Reading a minibinder interface on phosphoglycerate mutase

The target is a bacterial phosphoglycerate mutase, possibly just one domain of it: MRKIILLCFLFIAMATLQAQESVEKTTTYFLIRHAEKVRENPADKNPDLNERGFQRAENWEKVLQHISFDAIYSTDYKRTLNTVVPISKKLNLAPIIYNPSKVNFELFQLENLGKNVLIVGHSNTIPQFVNGLIKQQKYQEMEDDEFSHLYIVTIKGKENTDLLLYFDF

The starting design is a 69-residue minibinder: ETAMDRFYEAGKSLLERYLEFLDALGPTAATERARDRAEDAMSRLARDYRLYRDARAILEGEDDDGDER

The predicted pose of the binder on its target:
């Protein structure tokens, strides 16, 4: 009896406004690999973008600029950070650093409920990130020369959709 | 499992039960505002717990060398 009265009070205190139709929040993830990197020094573990890579980064800004992003996530490499510099500056959104080997997908999705999110990573980590979001082993690693993929994952409640687009540059 | 881990799970479980209760009441302006606030609280709880886990991993000296390509 008293617990039911307390629950009703909490409901009334939180629910004081006019009736409106409601929907579950939609979260949309946009996932890309970093653009073309310098390859001259194989011992360099943190190569920057090459000239074509910087041009592709500018092109990603043009492709993505009309999406109302709430967050940008990047791994901590020159090539990933510089791939999103143009869109980051356009939207005045600083990237949040993430470690792809330590992502807890449940926490990540809870942290980003209802947001439009850009994620930049690597040929061997981005497809696995998509698979983690959709809870399926659907996508395999990208080829080493693949820089044109855009993965889009939409999550609303228990439902999700995924698609893969190609932006030839 | 730490006390912070238990606190996160308790907070998540409480908010999940509350969201189920709101869904059972049906959509109104009042229940939708309550839902929005609960989801925002869930997102803040998840963010704070991730920050705690990240800090703990640094203090424990976890190796994060990866093969990112």
């Amino acid at each position: 009896m008293r617990k039911i009265i307390l629950l009703c009070f909490l409901f009334i205190a939180m629910a004081t406004l006019q009736a409106q139709e409601s929907v579950e929040k939609t979260t949309t993830y946009f996932l890309i690999r970093h653009a073309e990197k310098v390859r001259e020094n194989p011992a360099d573990k943190n190569p920057d973008l090459n000239e074509r890579g910087f041009q592709r980064a500018e092109n990603w800004e043009k492709v993505l600029q009309h999406i109302s992003f709430d967050a940008i996530y990047s791994t901590d490499y020159k090539r990933t950070l510089n791939t999103v510099v143009p869109i980051s500056k356009k939207l005045n959104l600083a990237p949040i650093i993430y470690n792809p080997s330590k992502v807890n997908f449940e926490l990540f999705q809870l942290e980003n409920l209802g947001k439009n999110v850009l994620i930049v990573g690597h040929s061997n980590t981005i497809p696995q990130f998509v698979n983690g979001l959709i809870k399926q082993q659907k996508y395999q690693e990208m080829e080493d020369d693949e820089f044109s993929h855009l993965y889009i994952v939409t999550i609303k409640g228990k439902e999700n959709t995924d698609l893969l687009l190609y932006f030839d540059f | 499992e730490t006390a912070m881990d238990r606190f996160y799970e308790a907070g998540k479980s409480l908010l999940e039960r509350y969201l189920e209760f709101l869904d059972a009441l049906g959509p109104t302006a009042a229940t939708e505002r309550a839902r929005d606030r609960a989801e925002d609280a869930m997102s803040r709880l998840a963010r704070d717990y991730r920050l705690y886990r990240d800090a703990r991993a640094i203090l424990e000296g976890e190796d994060d060398d990866g093969d990112e390509r």

The binder has two helices and an acidic tail. Its helices cover target L107 and L110, with salt bridges to target K25, E106 and E111. Its tail runs past target K102 to a more polar region that includes Y77, R79, H122 and N124.

All structures and outcomes here are computed predictions, and none has been tested experimentally. Each variant makes one or more replacements in the binder and is compared with the working design, meaning the best design so far.

Variant 1. Binder E68 hydrogen-bonds to target Y77, lies against Y77, P100 and H122, and makes a backbone hydrogen bond with R79. What does E68P do? Prediction: the replacement is computed to be favorable, and it enters the working design. Proline keeps the packing with target Y77 and H122 and the backbone bond, while giving up the P100 contact and the hydrogen bond to Y77. A compact, uncharged residue may suit this spot better than a long acidic one.

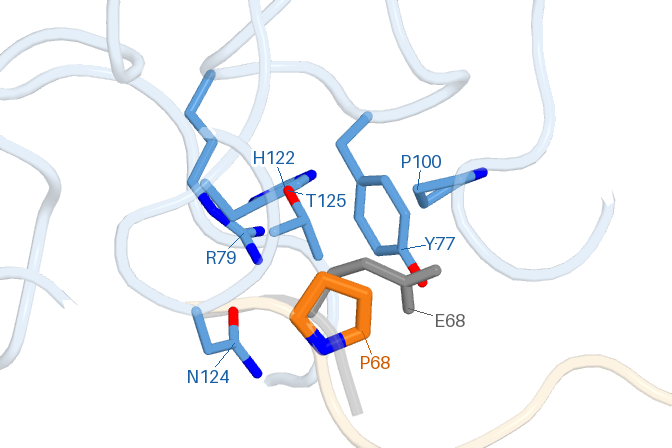
E68P, with the old side chain in gray, the new one in orange, and target residues including Y77, R79 and H122 in blue. The close-ups each come from a single predicted structure, whose polar contacts are dashed; the text counts only contacts that most of the models share.

Variant 2. Binder Y49, on the second helix, rests against target L107. How does Y49L fare? Prediction: modelled affinity falls, so the tyrosine stays. The variant cannot be placed reliably on the target, which leaves its contacts unknown. Leucine is hydrophobic too, but it may lack the reach and broad face that an aromatic ring offers L107.

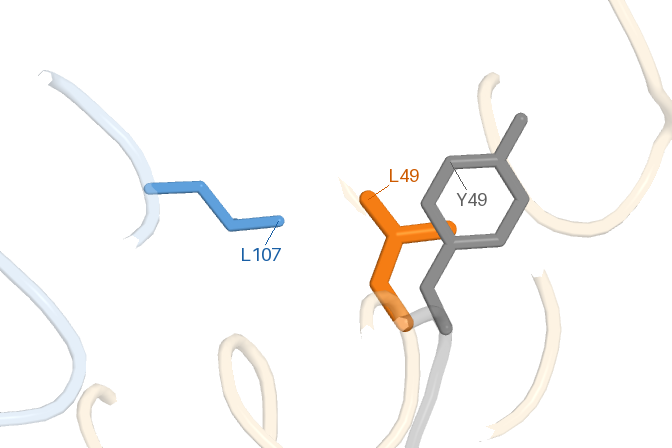
Y49L beside target L107.

Variant 3. In the tail, binder D67 only grazes target N124. What follows from D67Q? Prediction: the change is computed to be unfavorable and is dropped. No dependable bound structure emerges. Glutamine is longer and has no charge, but the faint original contact does not explain the loss.

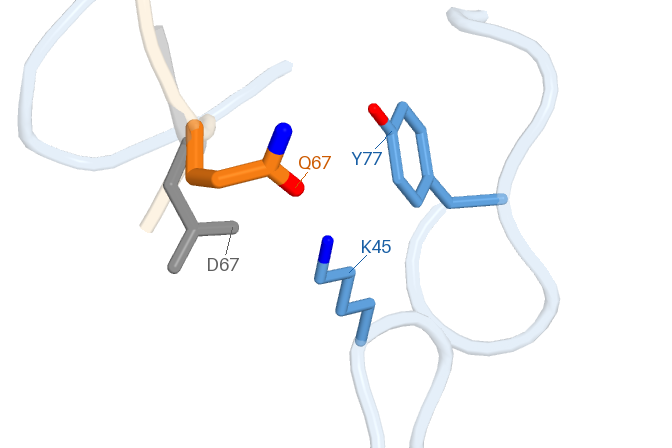
D67Q with target K45 and Y77.

Variant 4. Binder E62 just reaches target K102, while binder P68 sits against target Y77 and H122 and bonds to R79 through the backbone. What happens with E62K/P68H? Prediction: the pair is predicted to be severely damaging, with no clear binding arrangement, and neither replacement is kept. Lysine could repel target K102, and histidine could crowd the space that proline fills. Because they arrive together, the loss cannot be assigned to either.

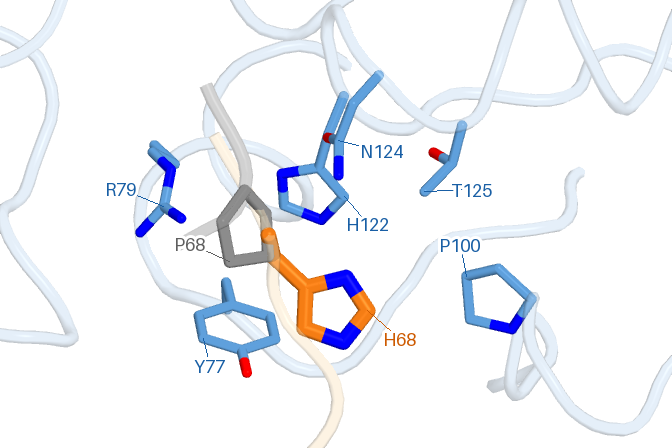
P68H among target Y77, R79, P100 and H122.

Variant 5. Binder D64 has a marginal contact with target N99. Does removing its charge with D64N matter? Prediction: computed affinity is about the same, and the working design keeps aspartate. Asparagine forms no lasting contact with the target, and the result suggests that this charge contributes little here.

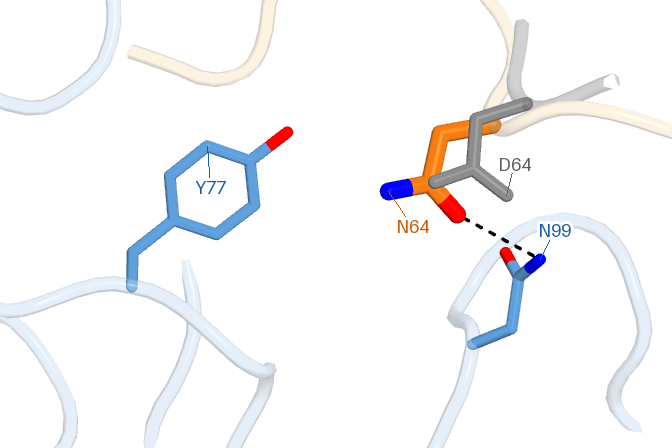
D64N near target Y77 and N99.

Variant 6. Binder P27, in the loop between the helices, leans on target Q18 and A19. What is the effect of P27N? Prediction: the replacement is predicted to be tolerated, with no real gain, and is not carried forward. Asparagine has no consistent target partner, so the packing that proline provides is probably of little value.

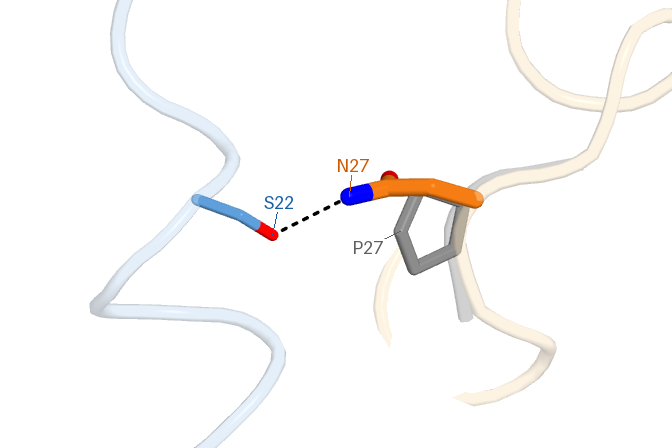
P27N near target S22, with the old binder overlaid on the new pose.

Variant 7. Binder P68 contacts the rings of target Y77 and H122 and has its backbone bond with R79. How does P68N compare? Prediction: modelled affinity holds about level, and proline remains. Asparagine keeps those contacts and restores a hydrogen bond to target Y77. Since it matches proline, ring rigidity is unlikely to be the whole reason for the earlier gain. Modest size and lack of charge, which both residues share, are a better guess.

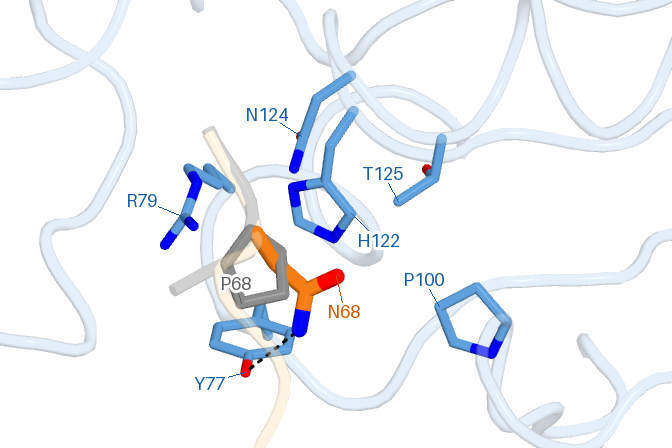
P68N among target Y77, R79 and H122.

Variant 8. Binder R50, on the second helix, forms a salt bridge with target E111. What comes of R50H? Prediction: computed affinity falls sharply, and arginine is retained. The variant has no trustworthy placement. Histidine is shorter and mostly uncharged at neutral pH, so it probably cannot maintain the bridge.

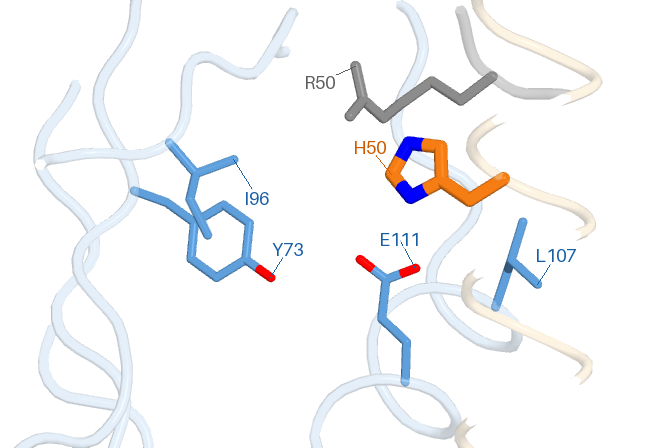
R50H with target Y73, I96, L107 and E111.

Variant 9. Binder T28, in the loop between the helices, has no persistent contact with the target. What does T28L bring? Prediction: it is computed to be highly unfavorable and is set aside. The bound arrangement becomes uncertain, and the contacts offer no explanation. One possibility is that threonine helps start the second helix, as small polar residues often do.

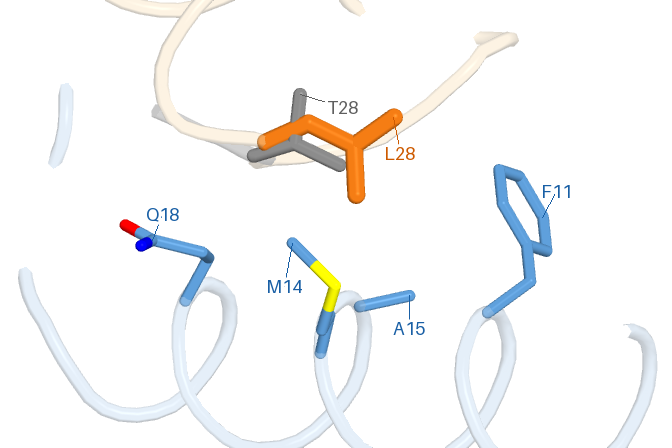
T28L overlaid on the earlier pose, near target F11, M14, A15 and Q18.

Variant 10. Binder A29 begins the second helix and likewise has no regular target partner. How does the design respond to A29Y? Prediction: modelled affinity drops steeply, so alanine stays. No convincing complex is found. There is no lost contact to blame, though a large ring might disturb the turn or the way it approaches the target.

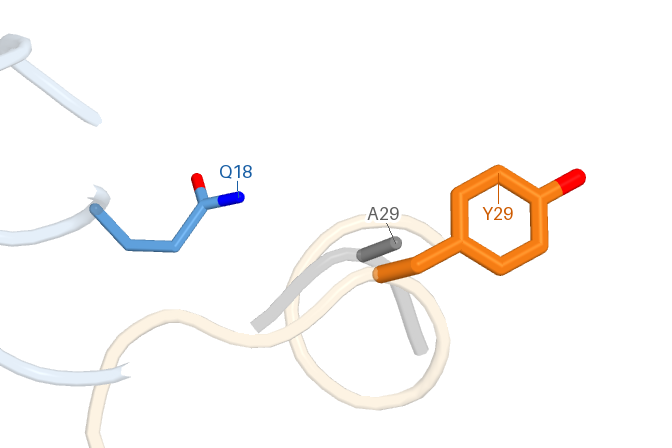
A29Y overlaid on the earlier pose, near target Q18.

Variant 11. Binder R50 pairs its positive charge with target E111. What happens with R50K, which keeps that charge? Prediction: the replacement is predicted to be very damaging and is discarded. Its position on the target is unresolved. With histidine and lysine both faring badly, charge alone seems insufficient. Arginine's length and its flat guanidinium group, able to donate several hydrogen bonds, may be what target E111 requires.

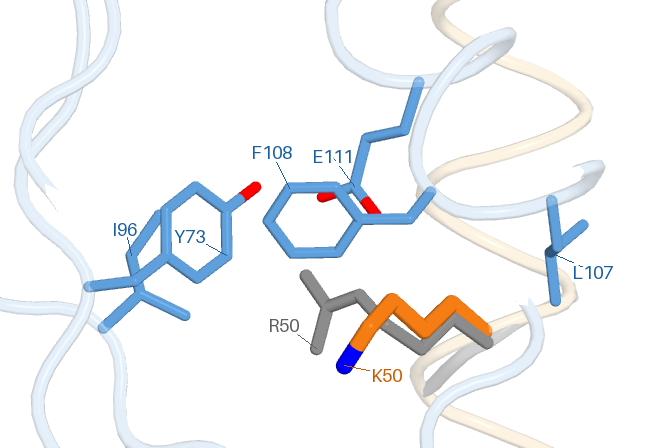
R50K overlaid on the earlier pose, with target L107, F108 and E111.

Variant 12. Binder A46, on the second helix, nestles against target L110 and E111. What does A46R do next to that glutamate? Prediction: the change is computed to be strongly unfavorable, and alanine is kept. No reliable binding mode appears. Although arginine could in principle pair with target E111, the helix probably lies too close here to admit a long side chain.

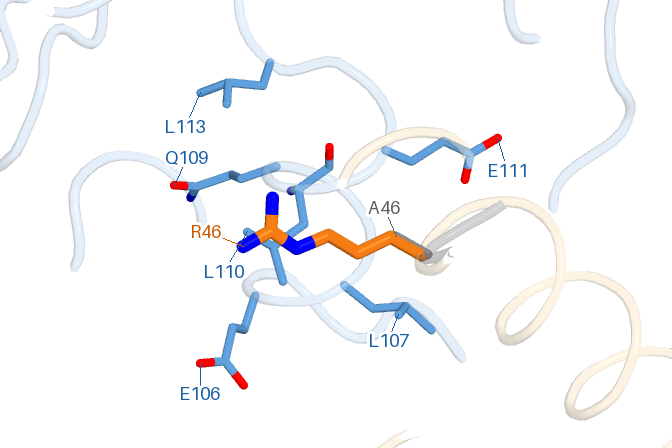
A46R overlaid on the earlier pose, with target L107, L110 and E111.

Variant 13. Binder E62 makes only glancing contact with target K102. What results from shortening it with E62D? Prediction: computed affinity rises, and this becomes the working design. Aspartate forms a salt bridge with target K102, and binder D64 gains a backbone hydrogen bond with the same lysine. The shorter side chain may position its charge better while letting the tail settle closer.

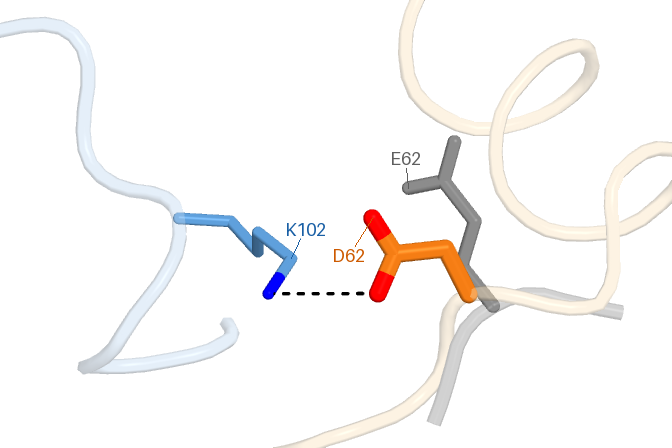
E62D beside target K102.

Variant 14. Binder S43 hydrogen-bonds to the backbone of target L110 and touches E111. How does S43A turn out? Prediction: it is predicted to be advantageous and is carried forward. Alanine keeps the contact with target E111, although the serine hydrogen bond disappears, as does the backbone bond between binder D64 and target K102. Alanine's stronger preference for helices, or the lower cost of burying it, may outweigh those losses.

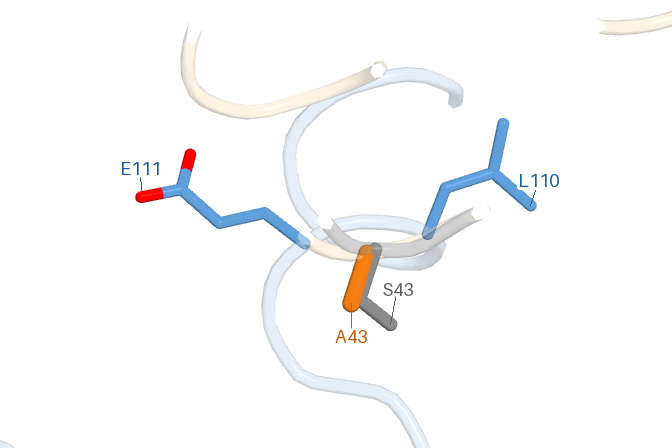
S43A with target L110 and E111, the old binder overlaid on the new pose.

Variant 15. Binder E32, on the second helix, brushes target V23, and binder D63, in the tail, brushes target N99. What is the effect of E32A/D63Y? Prediction: the pair is computed to be favorable, and both replacements join the working design. A32 has no stable target contact, and Y63 only skims target N99 and K102. The binder shifts, however: its D62 now also packs against target K102, and its D64 and R69 gain backbone hydrogen bonds with target K102 and K37, respectively. The benefit may come from this repositioning or from reduced negative charge, and neither replacement can be credited alone.

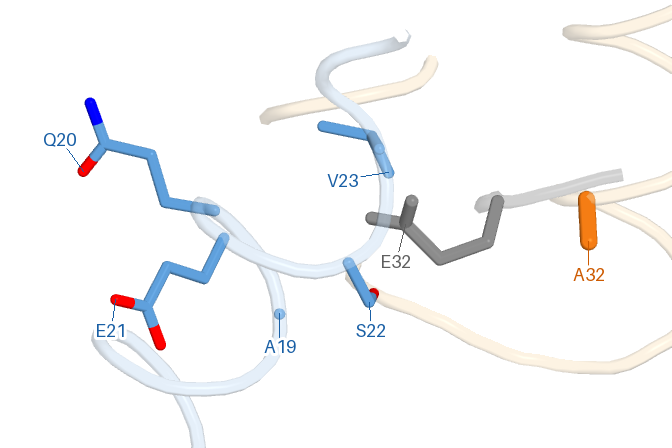
E32A near target A19, E21 and V23.

Variant 16. Binder Y49 lies against target L107, and binder D62 has both packing and a salt bridge with target K102. Where does Y49N/D62E lead? Prediction: modelled affinity falls a long way, and the working design is unchanged. The complex is too uncertain for its contacts to be read. Both replacements are plausible causes, since one removes the ring, as in variant 2, and the other reverses variant 13. Their shares cannot be separated.

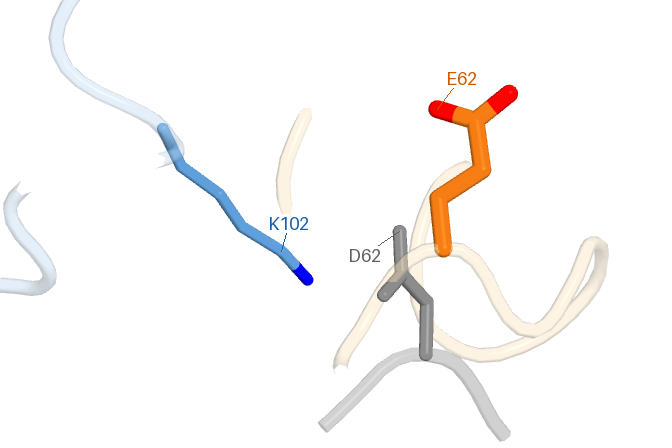
D62E beside target K102.

Variant 17. Binder A43 and R47, a helical turn apart, both press against target E111. What happens when A43Y/R47F makes them aromatic? Prediction: the combination is predicted to be heavily damaging and is not adopted. It yields no well-defined complex. Two rings may crowd this face of the helix, and a positive charge near target E111 is also lost, but either replacement could be responsible.

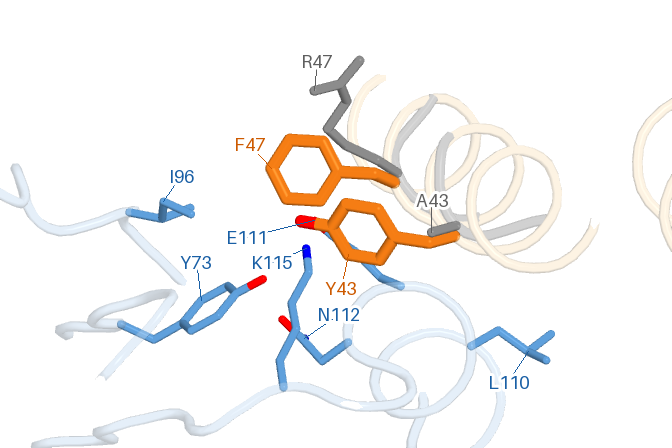
A43Y/R47F overlaid on the earlier pose, with target L110, E111, N112 and K115.

Variant 18. Binder D62 lies along target K102 and pairs with its charge. How does D62F fare? Prediction: computed affinity falls greatly, so aspartate stays. The variant has no secure placement. A phenyl ring can interact with lysine but cannot form a salt bridge, and together with the glutamate comparison this suggests a preference for a short acid.

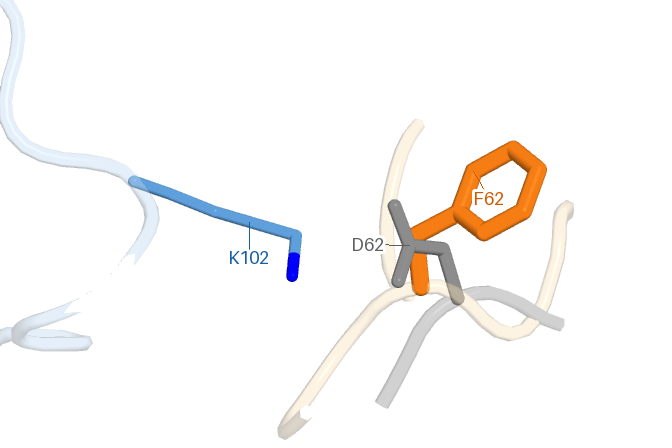
D62F overlaid on the earlier pose, beside target K102.

Variant 19. Binder A57, late in the second helix, also touches target K102. What does A57V do? Prediction: the replacement is computed to be very unfavorable and is left out. No dependable contacts can be assigned. Valine branches close to the backbone, so it may crowd the lysine or weaken the helix.

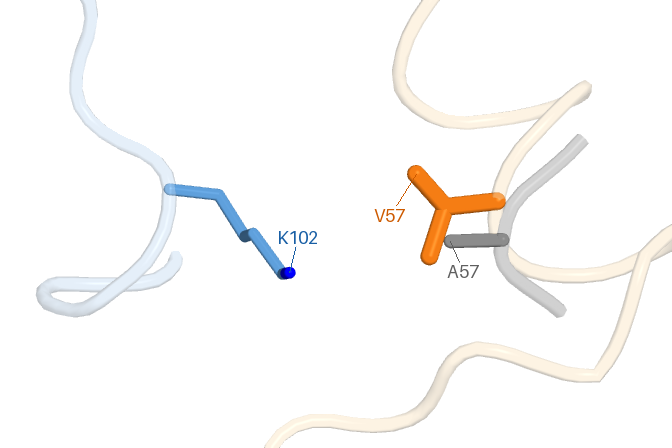
A57V beside target K102.

The best design overall carries E32A/S43A/E62D/D63Y/E68P. It is predicted to be a large improvement on the start, and its interface is modelled with confidence.

Its sequence is: ETAMDRFYEAGKSLLERYLEFLDALGPTAATARARDRAEDAMARLARDYRLYRDARAILEGDYDDGDPR

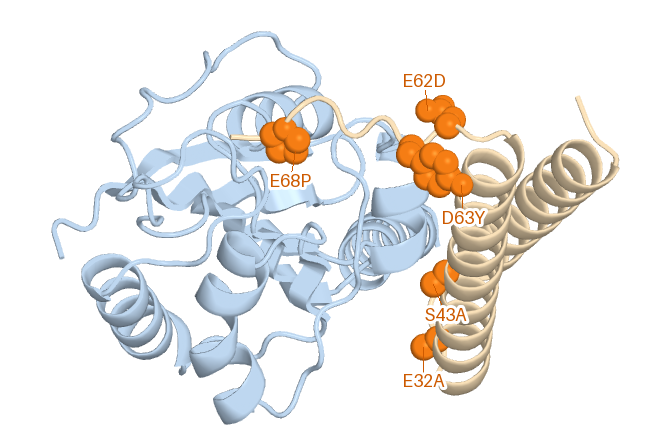
The whole final complex, with the target in pale blue, the binder in pale orange and the side chains that differ from the start as orange spheres.

Against target L107, L110 and E111, the predictions favor a close-fitting helix with alanine at binder positions 43 and 46, tyrosine at 49 and arginine at 50. Binder Y8, M42 and R47 add packing there, while binder K12 pairs with target E106 and binder D36 and E39 pair with target K25. None of these supporting residues is tested on its own.

Around target K102, the predictions favor alanine at binder position 57 and aspartate at 62. Farther along the tail, they favor a compact, neutral residue at 68, either proline or asparagine, against target Y77 and H122. Backbone hydrogen bonds hold much of the tail, and binder R69 ends it with a salt bridge to target E141.

The predictions argue against adding bulk where the helix meets the target, exchanging binder R50 even for lysine, removing the ring at 49 or the acid at 62, and placing glutamine at 67. They also disfavor large side chains at binder positions 28 and 29, a reminder that a residue with little target contact is not always free to change.